# Reading the interface between a nanobody and a DUF2283 protein

The target is a small DUF2283 domain-containing protein, or possibly one domain of it. The nanobody's site is a largely hydrophobic patch of strands and loops, with charged side chains at its border.

Target sequence: MKITYDPEVDILRIIFSNVPIEESDEEKPGVIFDYDQSGNVVGLEITDASQRMDNPRRVEYSINEKSSFL

Starting nanobody: QVQLQESGGGLVQPGGSLRLSCAASGFTSDFAIQSWVRQAPGEGREWVSDILLIVGATFYADSVKGRFTIARDNVKNTLYLLMDSLKSDDTAVYYCARHDFSTTSRGGSRDHWGQGTQVTVSS

Predicted structure:
Amino acid sequence: MKITYDPEVDILRIIFSNVPIEESDEEKPGVIFDYDQSGNVVGLEITDASQRMDNPRRVEYSINEKSSFL
Amino acid sequence: QVQLQESGGGLVQPGGSLRLSCAASGFTSDFAIQSWVRQAPGEGREWVSDILLIVGATFYADSVKGRFTIARDNVKNTLYLLMDSLKSDDTAVYYCARHDFSTTSRGGSRDHWGQGTQVTVSS
């Protein structure tokens, strides 16, 4: 997974896969979904990212682990 | 088995505040958008707020900007809606929703909904 932020246009991009993008659609206001030919999400683009996040230059990623040991 | 369960609704006076909670269980990834959606009596569903879980980006309807705050507790896997400066127009059933999207398999985004919690703003 690759994350890039372009401060000139205030866009944060999330790239999940290098598979070619077949179609892009703004499914929700401010979020563009990139799809492959099978309809899987291969990337996201967040517009006006500085207005939606505390710091688009520093992204925190957390994994919510449901322990199977419980 | 995946589940969303809302709580925290109630009766409040205009200008008051409430915090809604949505406990999520059974979900195994943060490739999702979680949402608050409300429905007033006799009306369609109105989107209120989103959070994109993987990066914590938040989105608000114009009608609630500056008054409502969406937040997530990653440890408890609980979504919150902090509602301030409540108005009579905010009276509705508030639903927690989650839109899962796949990054590794053919097809298959999936929507999940809670049962809703009633918020009533009345003097």

Every structure here is predicted, and every verdict on binding is computed from those structures rather than measured. Numbering is sequential along each chain and follows no antibody scheme. Target residues are marked as such, and all others belong to the binder.

In the starting model, L52, I54, V55, A57 and F59 of CDR2 cover a surface that includes target I14, V31, L44, I46 and M53. F101 of CDR3 sits among neighbouring hydrophobic side chains, and D50 forms a salt bridge with target K28. Each mutant is made from, and compared with, the best design so far, called the incumbent.

## CDR1 and CDR2

With Q34->M in place, the binder is predicted to outbind the starting design. Q34 has no steady partner on the target, whereas methionine rests against the target's last residue, L70. The pose shifts, and A24, L53 and R72 also close around that leucine. Replacing a polar amide with a flexible hydrophobic chain probably makes a better seat for it. This mutant becomes the incumbent.

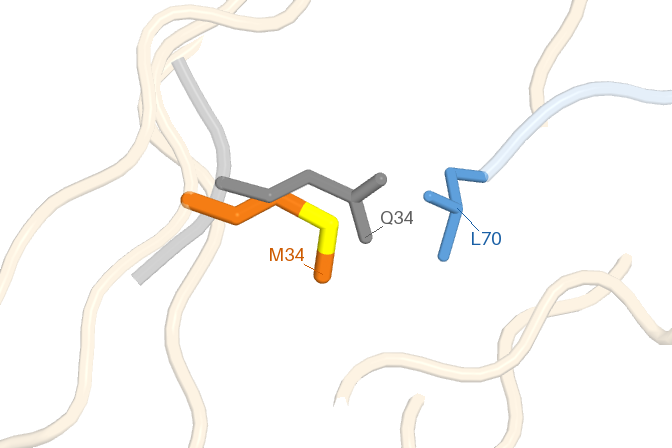
Q34->M beside target L70, with the old side chain in gray, the new one in orange and the target in blue. Here and below, any dashes link polar atoms that lie close in one sampled model; the text follows the consensus of the predictions, so the two can differ.

Binding is next evaluated for F27->V/A57->W, which badly hurts predicted affinity. In the incumbent, F27 grazes the target's tail from S67 to L70, and A57 lies against target I46 and M53. The mutant has no reliable pose. Tryptophan may be too large for the alanine's place, or CDR1 may need its aromatic ring, but the pair cannot separate these causes.

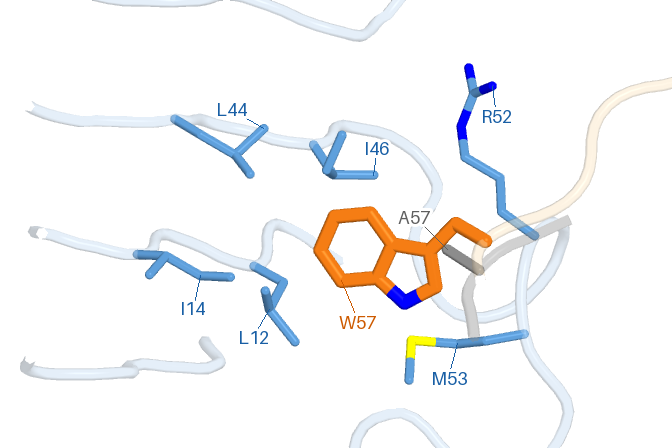
A57->W among target L12, I14, L44, I46, R52 and M53.

Mutant F59->K, modelled against the target, shows a large loss in affinity. F59 normally lies across target G30, V31, I46 and R52, and with lysine the binder can no longer be placed with confidence. A charged, flexible chain is probably a poor substitute for a flat ring on this mostly nonpolar surface, especially beside an arginine.

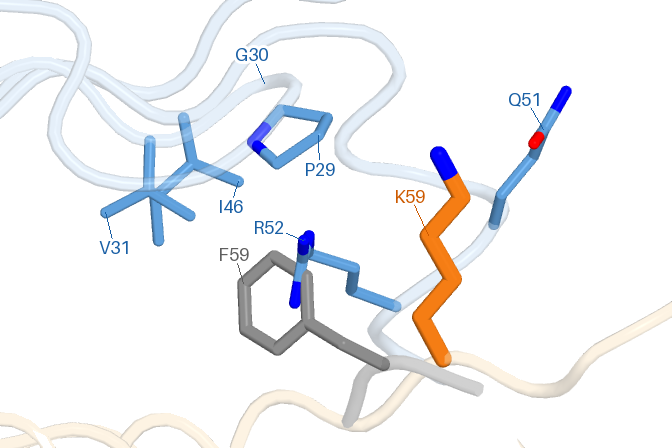
F59->K with target P29, G30, V31, I46, Q51 and R52.

## CDR3 and the surface around target F33

Relative to the incumbent, F101->D is likely very detrimental to binding. The phenylalanine nestles among target F16, F33, V41 and L44, and the aspartate mutant yields no trustworthy complex. Burying a carboxylate there would strip away its water without supplying a compensating charge, which plausibly explains the result.

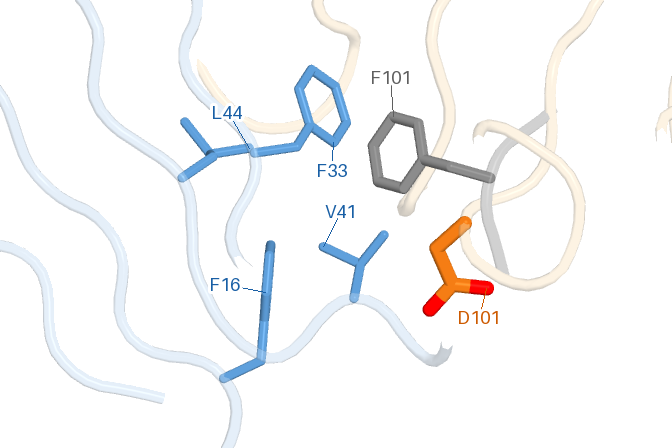
F101->D among target F16, F33, V41 and L44.

From what the model says, S105->I likely has little effect on binding. Serine only brushes target G39 and N40, and isoleucine finds no lasting contact. Extra hydrophobic bulk seems to offer nothing without a surface to cover, so the incumbent keeps S105.

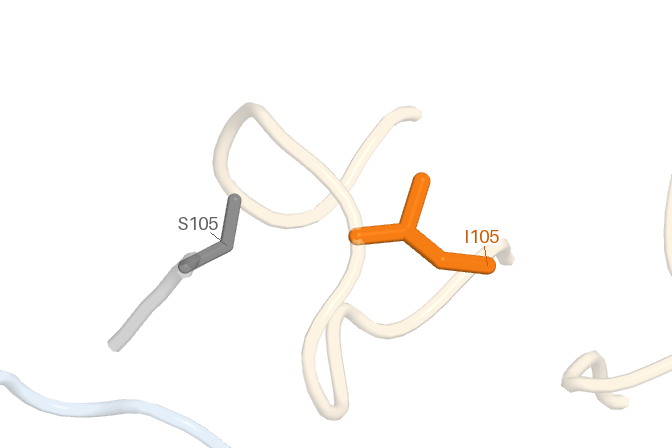
S105->I, with the old binder laid onto the new pose and no target residue near enough to draw.

In mutant I33->R/S105->T, predicted binding is sharply diminished. I33 sits against target K28, V31 and F33, while S105 is marginal, and no dependable pose emerges once both change. Arginine is the likelier culprit, since it would put positive charge beside a lysine and two hydrophobic residues, and position 105 has just tolerated isoleucine. Neither change is tested alone, however.

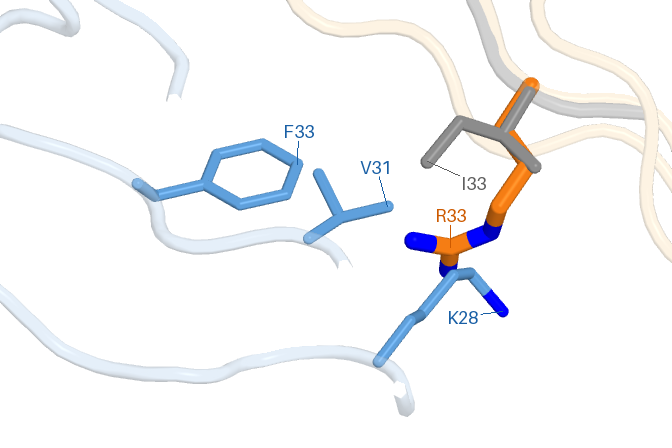
I33->R laid onto the earlier design's pose, beside target K28, V31 and F33.

With H99->Y/G107->F in place, the modelled binder appears to outbind the incumbent. H99 touches target K28, and the longer tyrosine keeps that contact while also reaching target F33. G107 has no steady contact, and its replacement just skims target S38 and G39. Elsewhere, R106 meets target Y35, I54 trades target M1 for I14, and A57 leaves target I46. Broader aromatic coverage may help, though this mutant alone cannot divide the credit. Both changes join M34 in the incumbent.

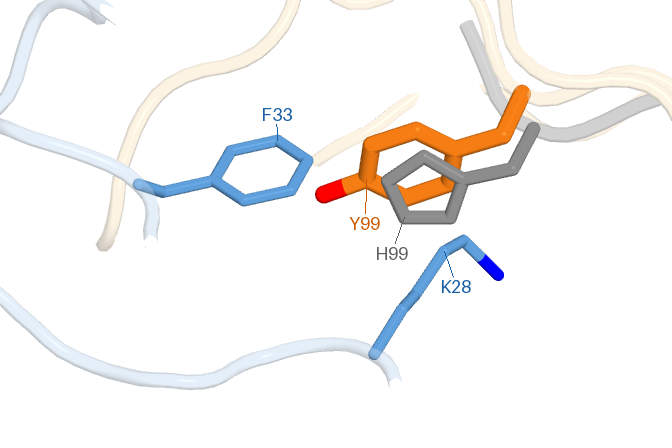
H99->Y beside target K28 and F33.

## The edges of the site

Evaluation of A57->Q/R98->W predicts serious harm to binding. A57 now only lightly touches target I46, R52 and M53, and glutamine settles against that methionine. R98 leans on target L70 and hydrogen-bonds to its backbone, whereas tryptophan holds no steady contact. The pose shifts: CDR2 gains contacts with target M1 and I14, but A24 and M34 lose target L70, and I33 loses target K28. A loosened hold on the target's tail is a reasonable explanation, although either change could cause it.

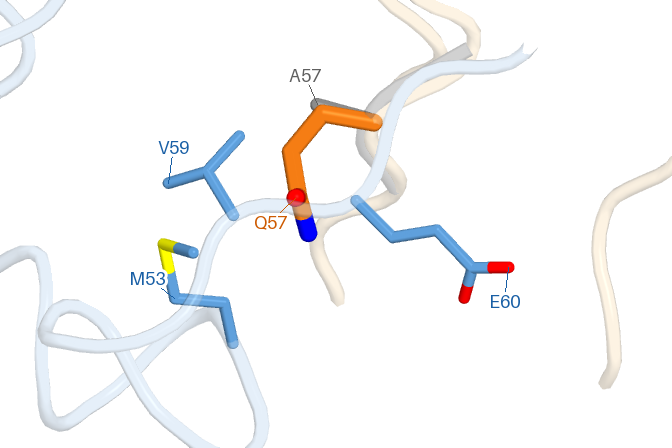
A57->Q near target M53, V59 and E60, with the old binder laid onto the new pose.

The reversion F107->G, assessed against the target, gives a loss in computed affinity. The ring's faint contact with target S38 and G39 disappears. Because Y99 stays, this comparison shows that F107 makes its own contribution. Such light contacts hardly explain it, and glycine may also leave the loop too flexible. F107 is retained.

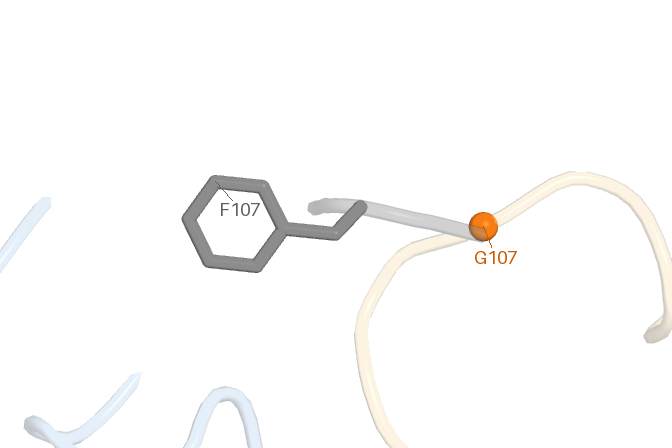
F107->G, with the old binder superposed on the new pose and no target residue within drawing range.

D30->Q is predicted to be beneficial for binding, relative to the incumbent. Aspartate grazes target Y61 and F69, and glutamine adds only a slight touch on target S62, so local contacts explain little. Farther away, I33 gains target V31, S35 hydrogen-bonds to target K28, and D50 presses against that lysine, while I54 loses target I14 and F16. Removing the charge may let the interface settle differently, and Q30 is carried forward.

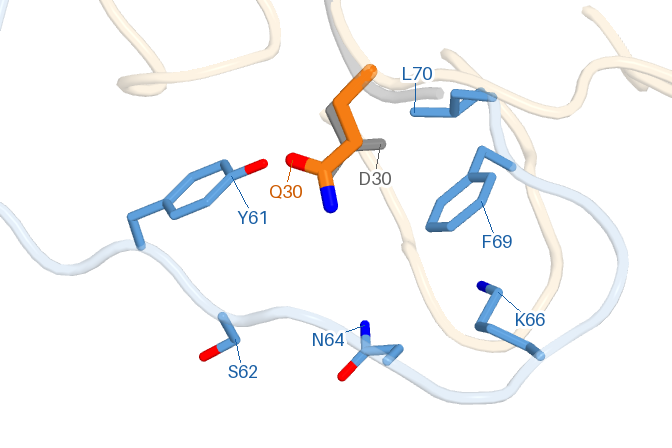
D30->Q with target Y61, S62, N64, K66, F69 and L70.

## Positions 106 and 107 of CDR3

According to the model, F107->P likely diminishes binding greatly. In the current incumbent, F107 is more closely engaged than before, lying against target E27, K28 and F33 while its backbone hydrogen-bonds to target Y35. Proline keeps none of this, and I33, S35 and W47 lose contacts with target V31, K28 and P29, respectively. Proline lacks both the aromatic ring and a backbone NH, and it may also distort the loop.

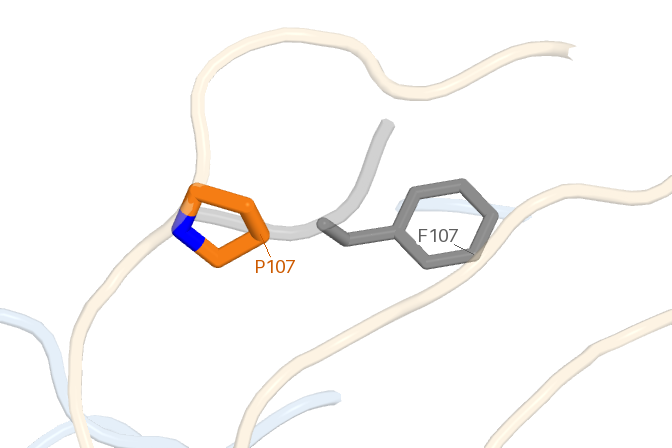
F107->P, with the old binder overlaid on the new pose and no target residue close enough to show.

For mutant R106->E, expected binding is much reduced. The arginine forms salt bridges with target E23 and E27 and rests on target Y35 and G39. Glutamate has no steady partner and is presumably repelled by those acids. Y99 and F101 pick up contacts, but S35 loses its hydrogen bond to target K28, and D50 no longer presses against that lysine.

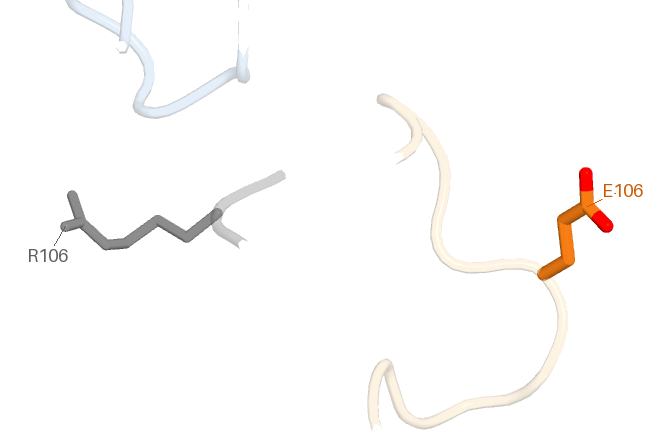
R106->E, with the old binder laid onto the new pose and no target residue in drawing range.

With F107->L in place, the binder is predicted to fall far short of the incumbent. Leucine reproduces none of the ring's contacts with target E27, K28 and F33, and the salt bridge from D50 to target K28 also goes. Together with glycine and proline, this suggests that the position needs the size or flat shape of phenylalanine, and that hydrophobicity alone is insufficient.

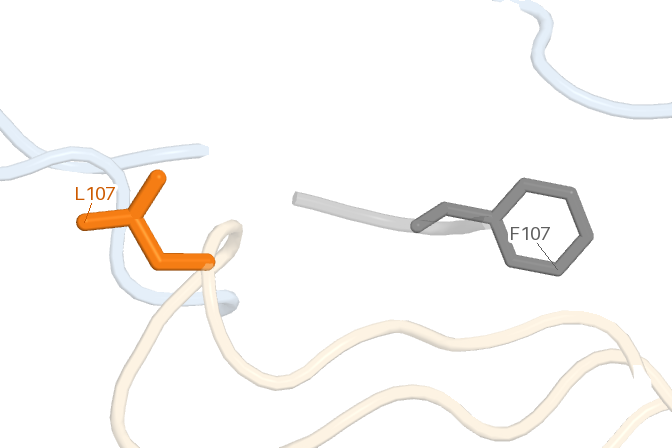
F107->L, with the old binder superposed on the new pose and no target residue near enough to appear.

## Across the three binding loops

Binding is evaluated for T28->M, which proves very damaging in the prediction. Threonine brushes target S67 and F69, whereas methionine finds no stable contact. Q30 gains a hydrogen bond to the backbone of target S62, but F27 loses its backbone hydrogen bond with target F69, and A24 leaves target L70. Threonine, whose branched side chain favors an extended backbone, may help align CDR1 with the target's tail.

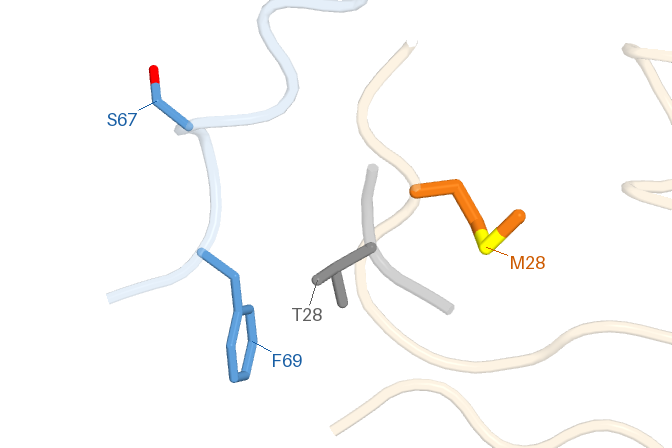
T28->M beside target S67 and F69.

Mutant T28->Y/A57->S, modelled against the target, shows a steep drop in affinity. Tyrosine makes fuller contact than threonine, lying on target S68 and F69. Serine keeps alanine's contact with target M53 but exchanges target I46 for R52. Despite some new contacts elsewhere, the backbone bond between F27 and target F69 disappears again. That fits a structural role for T28, though the polar serine may share the blame.

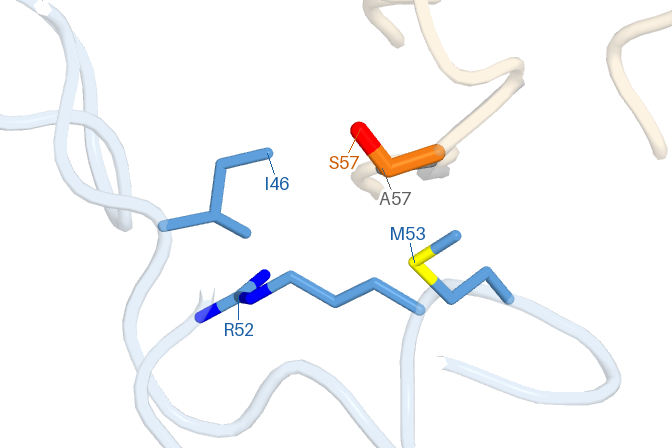
A57->S with target I46, R52 and M53.

L52->I/R106->Y is predicted to be strongly detrimental to binding. L52 touches target L44 and I46, while the differently branched isoleucine touches target V31 and I46. Tyrosine forfeits the arginine's salt bridges to target E23 and E27 and finds no replacement. Both substitutions tried at position 106 are consistent with a need for positive charge, but the effect of I52 cannot be separated here.

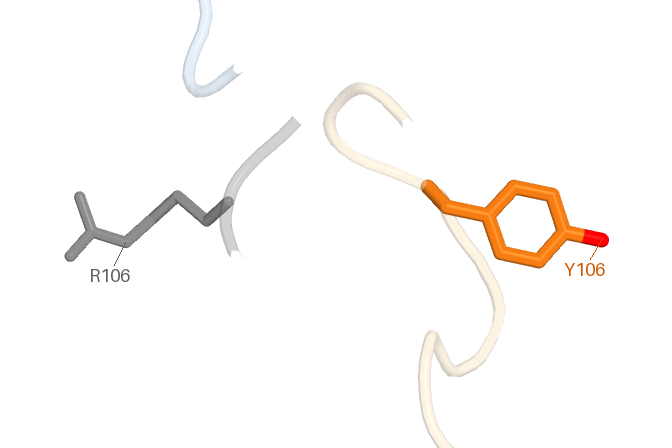
R106->Y, with the old binder overlaid on the new pose and no target residue close enough to draw.

## The whole interface

The best design carries D30->Q/Q34->M/H99->Y/G107->F. It is predicted to bind far better than the start, and its interface is modelled with confidence.

Final nanobody: QVQLQESGGGLVQPGGSLRLSCAASGFTSQFAIMSWVRQAPGEGREWVSDILLIVGATFYADSVKGRFTIARDNVKNTLYLLMDSLKSDDTAVYYCARYDFSTTSRFGSRDHWGQGTQVTVSS

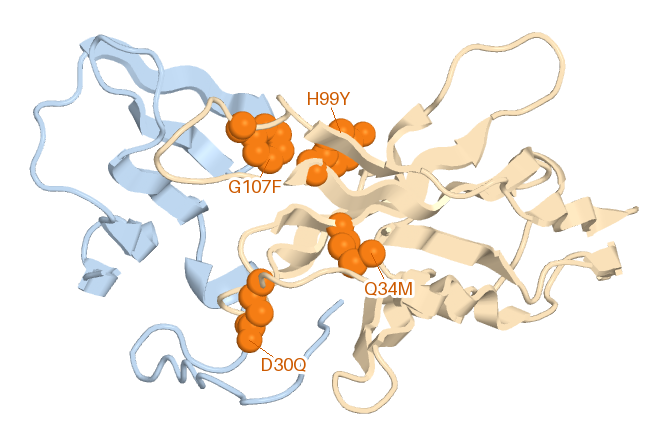
The final complex, with the target in pale blue, the binder in pale orange and side chains that differ from the start as orange spheres.

The predictions favor a hydrophobic centre, with aromatic rings at 59 and 101 and, less certainly, aliphatic I33 and L52 and a small A57. Beside it, they favor phenylalanine at 107, accompanied by Y99, and an arginine at 106 facing target E23 and E27, while S35 and D50 provide polar partners for target K28. Along the target's tail, they favor methionine at 34 against target L70, neutral glutamine at 30 and threonine at 28, with F27 and R98 hydrogen-bonding to the tail's backbone.

They disfavor charge on the hydrophobic centre, an acid at 106, and the nonaromatic replacements tried at 107. They also warn against changes that add local contact while loosening the hold on target K28 or on the target's tail.